Substitutions in a nanobody against a Comamonadaceae Hpt domain protein

The starting design was a 121-residue nanobody (VHH) that the model could not place with any confidence on its target, an Hpt domain protein from Comamonadaceae. Every structure and binding effect described here was computed, not measured.

Target sequence: MSQTPQPIYLSIERAMEFIGDANGVLSLLKTLQQTLSDDLPRLQELLDKGEVYAANRILHQLKGFTPVFCVDSLVELVVQVEGMSKHAEASELRTAYAQLSPQLEALRQEVLDHLSRHSAA

Starting nanobody: DVQLVESGGGLVQAGGSLRLSCAASGFTIRDNYMYWGRQAPGKGREWVSFILAYTDLTAYASSVKGRFTISRDNAKNTLYLQMNNLKPEDTALYYCAKVELRGGIIYPDSWGQGTQVTVSS

In silico complex, binder last:
Amino acid sequence: MSQTPQPIYLSIERAMEFIGDANGVLSLLKTLQQTLSDDLPRLQELLDKGEVYAANRILHQLKGFTPVFCVDSLVELVVQVEGMSKHAEASELRTAYAQLSPQLEALRQEVLDHLSRHSAA
Amino acid sequence: DVQLVESGGGLVQAGGSLRLSCAASGFTIRDNYMYWGRQAPGKGREWVSFILAYTDLTAYASSVKGRFTISRDNAKNTLYLQMNNLKPEDTALYYCAKVELRGGIIYPDSWGQGTQVTVSS
């Protein structure tokens, strides 16, 4: 059995408060894992190309699911960057996203780690 | 003046299908967490399915997974629940609900009055 650090960004407690069912939380986490795995590389690529509108669409989706699963500090940063993506120029948005990107990658790994511990149950 | 109005319930034979609708006014379904719950006679409320704000990400209670499908039509501001292969255990008052997110805090739901689904054996 491997030792896994306590999550920094993922909050199962918050998800349980919202959903009220452990199986429901696991089901949504599986969906979240797939979404992060698909969309984080795509979001980075879109921002690198200056595709602000398409990046906004992904940031908008992140704004939708992070409040269910994530600590307030990550949620607030997602909301801030998503808000910027509606009107900021590509270079400004890339700079703001550079603060957010490492936290989203850490979240993705925390979700994977959580699912690996509970997927057999 | 937030309103949620469910419709489409009724009496149906086991194995049958129904589609529930939830017409929303006073808010935008896309911008809110939306879900279907149900309450069987003499039992507490039970979540059935939900769809996250800003996304098409969905989840289902294990008792209905594979048989029920939640969806929304953002242009009509309407939430749907397609129920297939209905069982007597699905008999309940079905209601739609929303959760509003403001500044990273989840606020209590608004609820519709519900629509009765009765499945005869």

Numbering runs sequentially along each chain and follows no antibody scheme. All substitutions were in the binder, each made on the best design so far, called the reference.

1. R30→D/L52→K reversed a charge in CDR1 and put a charge in place of a CDR2 leucine. Neither original residue had assignable contacts. Relative to the reference, the pair seemed to disfavor complex formation in the model, and it was dropped. The variant had no reliable placement either, so contacts could not explain the result.

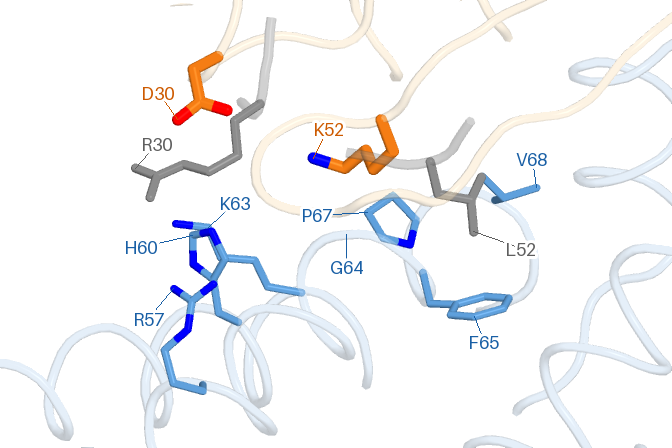
L52→K and R30→D, with old side chains gray, new ones orange and target residues blue, including H60, G64, F65 and V68. Throughout, dashed lines are the polar contacts of just the one model drawn; only those that persist from model to model count as bonds in the text.

2. Y54→S/L101→E removed a CDR2 ring and made a CDR3 leucine acidic, again with no known contacts to lose. The substitutions were predicted to be roughly neutral for affinity, and the reference stayed. The binding mode remained unresolved, so this said little about either position.

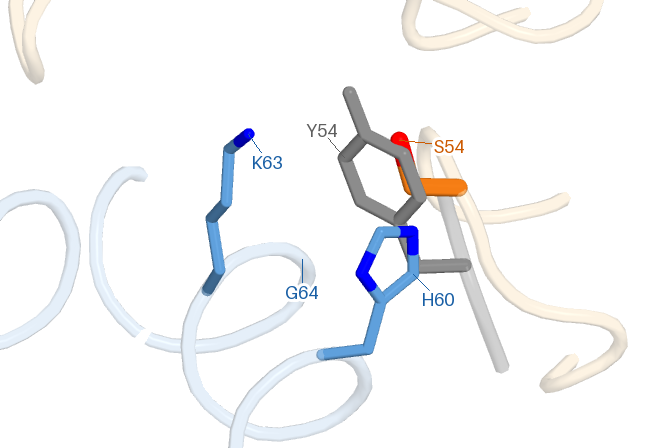
Y54→S beside target H60, K63 and G64.

3. Y33→V/Y54→T replaced two tyrosines of unknown role, in CDR1 and CDR2, with small branched residues. The predicted interface was likely worse than that of the reference, and the pair was discarded. Lost aromatic surface may have mattered, but there was no dependable pose to check this against.

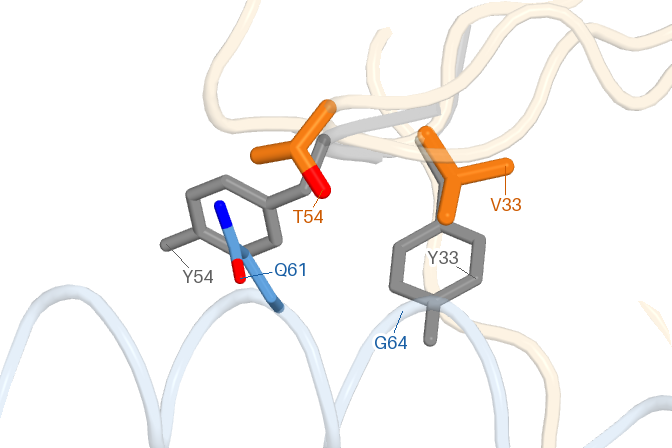
Y33→V/Y54→T near target Q61 and G64, with the old binder laid onto the new pose.

4. F50→L/T55→V exchanged a ring and a hydroxyl-bearing side chain in the still unplaced CDR2 for aliphatic ones. The prediction was that this binder might well bind about as before, and it was not kept. Contacts did emerge, with L50 against target F18 and V55 against target Q61, but they brought no evident advantage.

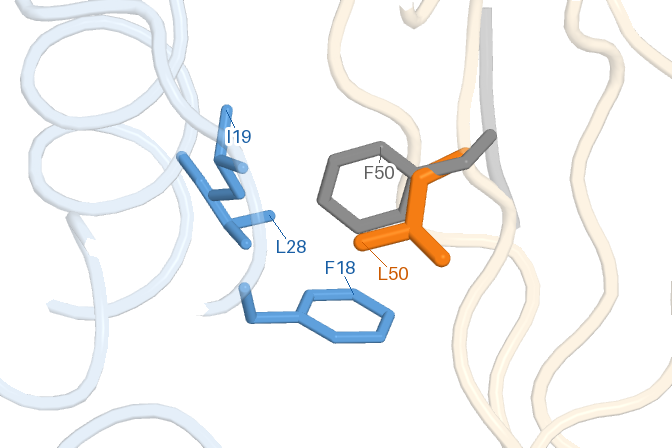
F50→L with target F18, I19 and L28.

5. Y33→W/Y54→D enlarged one ring and replaced the other with an acid, on the starting design with its undefined contacts. Per the model, this probably impaired recognition of the target, so the reference stood. No trustworthy pose emerged to show which substitution was responsible.

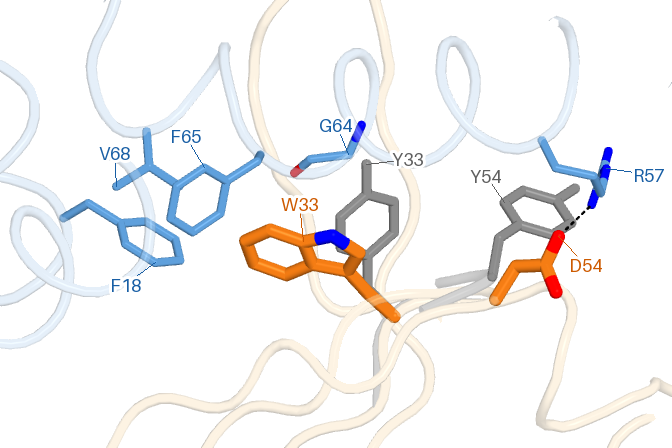
Y33→W/Y54→D near target F18, R57, G64, F65 and V68, with the old binder laid onto the new pose.

6. R30→E/I105→K reversed the CDR1 charge and made a CDR3 isoleucine basic; neither old residue had an identifiable partner. The pair likely favored complex formation in the model and became the reference. The binder now had a defined position, although E30 only grazed target H60 and K105 only grazed target E17. Better charge complementarity was plausible, but such marginal contacts did not establish it.

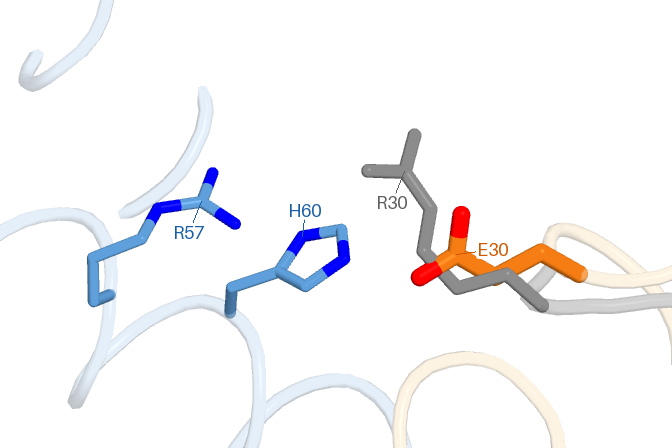
R30→E with target R57 and H60.

7. L52→F/L101→Q changed two leucines: L52 lay against target F18 and F65, and L101 against target P67. Compared with the reference, the changes appeared to disfavor the modelled complex and were not retained. The pose became uncertain again. Extra bulk at 52 or a polar amide at 101 may have disturbed this nonpolar packing.

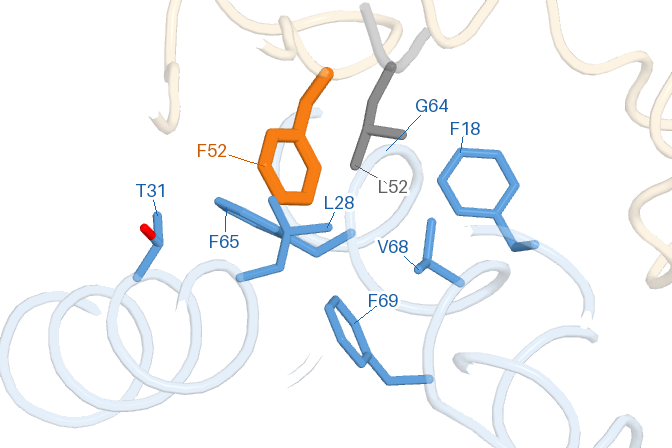
L52→F among target residues including F18, F65, V68 and F69.

8. Y54→N/L57→M altered CDR2, where Y54 rested on target H60, K63 and G64, and L57 on target T31 and F65. The substitutions enhanced predicted affinity and were carried forward. N54 gave up target K63, stayed against H60 and G64, and hydrogen-bonded to H60. M57 kept the leucine's partners and added target L28 and L32. A short amide seemed to suit the histidine, and a flexible methionine the largely hydrophobic helical surface, though their contributions could not be separated.

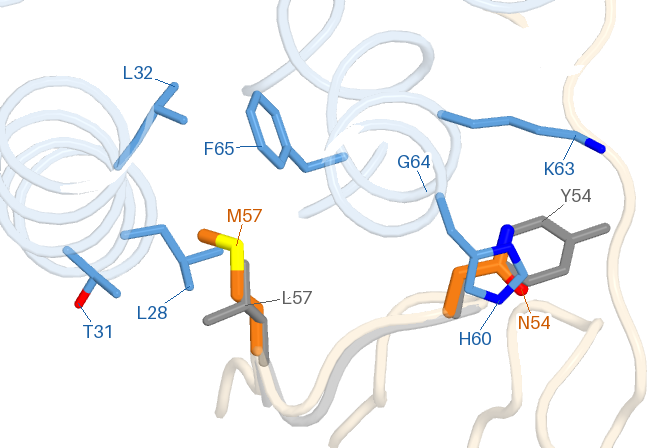
Y54→N/L57→M with target residues including L28, T31, L32, H60 and F65.

9. L52→F/L101→M revisited the leucines, with L52 now touching target F65 and V68, and L101 touching target F18, P67 and V68. The computed interface was likely poorer than the reference's, so both leucines stayed. F52 added target F69, and M101 kept the same partners. Elsewhere, the binder's G103 backbone gained a hydrogen bond to target R14, while M57 traded target L32 for F69. The added contacts did not explain the decline, though the change at M57 hinted that the ring crowded its neighbors.

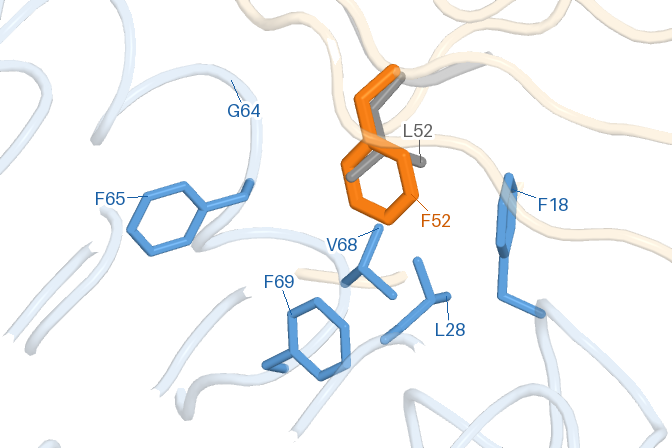
L52→F with target F18, L28, G64, F65, V68 and F69.

10. T55→G/L101→V shortened T55, which sat on target Q61 and G64, and L101, which covered target F18, P67 and V68. The model suggested that this binder might well bind less avidly, and it was set aside. G55 made no lasting contact, and V101 reached only P67. Binder L52 also lost target V68, although F50 picked up target L28. The shorter residues probably left the interface underfilled.

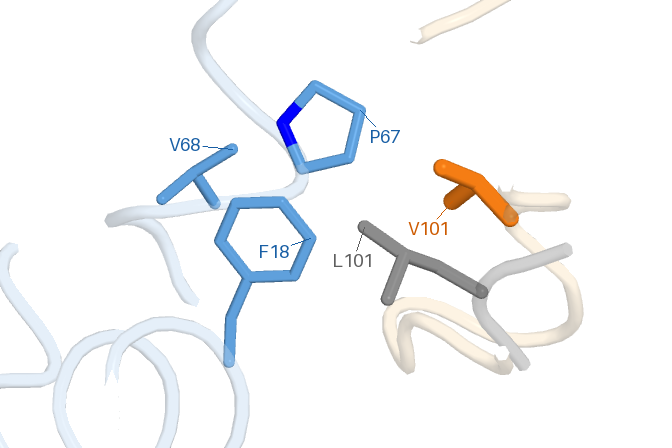
L101→V with target F18, P67 and V68.

11. E100→K/I106→P changed CDR3, where E100 had no persistent target contact and I106 leaned on target F18. According to the model, the pair probably enhanced recognition, and it became the reference. P106 lay against both target E17 and F18, and binder N54 gained a hydrogen bond to the backbone of target H60. K100 still had no steady partner. Proline may have stiffened the loop, and lysine may have suited the target's acidic residues from a distance, but neither was tested alone.

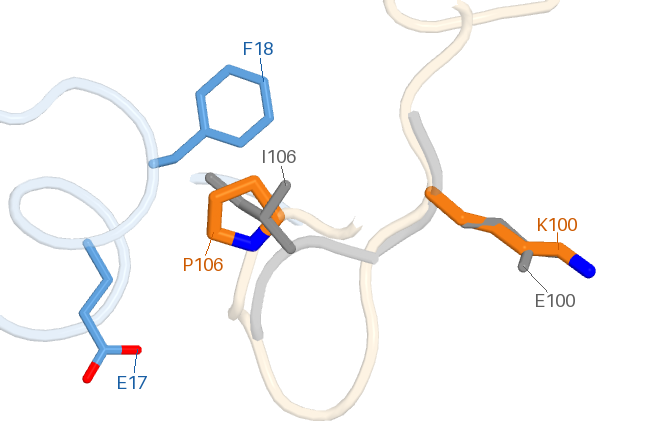
I106→P and E100→K with target E17 and F18.

12. Y33→R/L52→S made two interface residues more polar. Y33 had contacted target F18, G64 and V68 and hydrogen-bonded to the G64 backbone, while L52 had touched target F18, F65 and V68. The pair likely disfavored complex formation, by a large computed margin, and was rejected. The binder could no longer be placed reliably, presumably because a charged chain and a small hydroxyl covered this hydrophobic patch poorly.

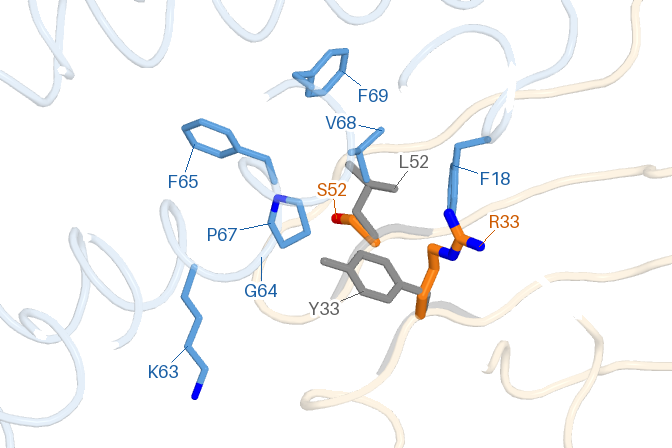
Y33→R/L52→S near target residues including F18, G64, F65 and V68, with the variant laid onto the earlier design's pose.

13. D31→S/T58→V changed two peripheral residues, D31 brushing target H60 and T58 brushing target L28. Relative to the reference, the pair seemed to favor the modelled complex, and it was kept. S31 had no stable contact and V58 still only skimmed L28, so direct contacts did not account for the gain.

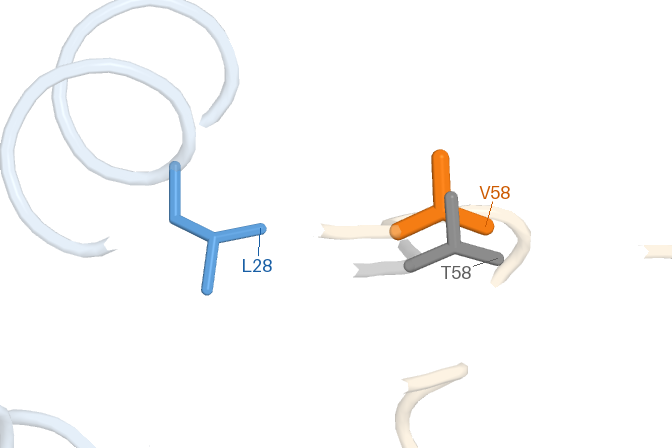
T58→V beside target L28.

14. Y33→F/T55→V took a hydroxyl from each residue. Y33 had lain on target F18, G64 and V68 with its hydrogen bond to the G64 backbone, and T55 on target Q61 and F65. The substitutions sharply reduced predicted affinity and were discarded. F33 retained only F18, and V55 only Q61. Binder E30 lost a hydrogen bond it had by then formed with target H60, and F50 and L52 both came away from target F18. The tyrosine hydroxyl was the likelier cause, since T55→V had been part of a neutral pair in trial 4, though on a different background.

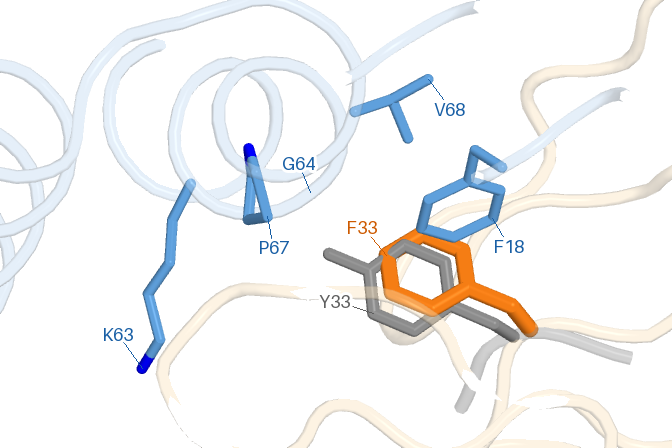
Y33→F with target F18, K63, G64, P67 and V68.

15. L101→I/G104→N moved the branch point of a leucine that contacted target F18 and P67, and added a side chain to a glycine that scarcely reached target R14 and P67. The predicted interface was likely worse than that of the reference, which was retained. I101 kept both partners and N104 settled against R14, but binder T55 lost target F65. Either substitution may have strained CDR3, although the contacts gave no clear cause.

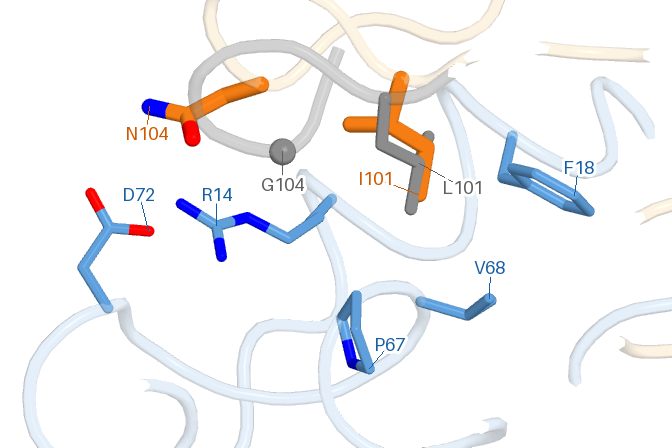
L101→I/G104→N with target R14, F18, P67, V68 and D72.

The best design was the one from trial 13, carrying R30→E/D31→S/Y54→N/L57→M/T58→V/E100→K/I105→K/I106→P. It was predicted to bind far better than the start, through a confidently modelled interface.

Final nanobody: DVQLVESGGGLVQAGGSLRLSCAASGFTIESNYMYWGRQAPGKGREWVSFILANTDMVAYASSVKGRFTISRDNAKNTLYLQMNNLKPEDTALYYCAKVKLRGGKPYPDSWGQGTQVTVSS

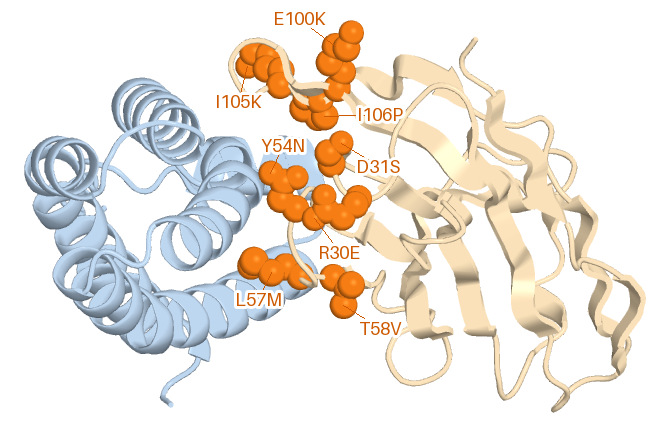
The whole final complex, with the target pale blue, the binder pale orange and side chains that differ from the start as orange spheres.

The predictions favored a binder that covered the target's hydrophobic helical surface around F18, F65, P67 and V68. Binder Y33 supplied both a ring and a hydroxyl for the target G64 backbone, with leucines at 52 and 101 packing alongside. A flexible hydrophobic residue at 57 reached target L28, T31, L32 and F65. Around these, binder W47 and F50 met target I19, A59 met target L28, and P106 met target E17 and F18.

At the polar edge, the favored design used binder E30 and N54 to hydrogen-bond with target H60, T55 to lie against target Q61 and F65, and the G103 backbone to bond with target R14. It also carried lysines at 100 and 105, serine at 31 and valine at 58, for reasons the contacts left open.

The predictions argued against replacing binder Y33, even with phenylalanine, against polar or aromatic residues at 52, and against reshaping L101, trimming T55 or enlarging G104 once the binder was seated. Because every trial changed two residues, each of these single-position preferences remained an inference.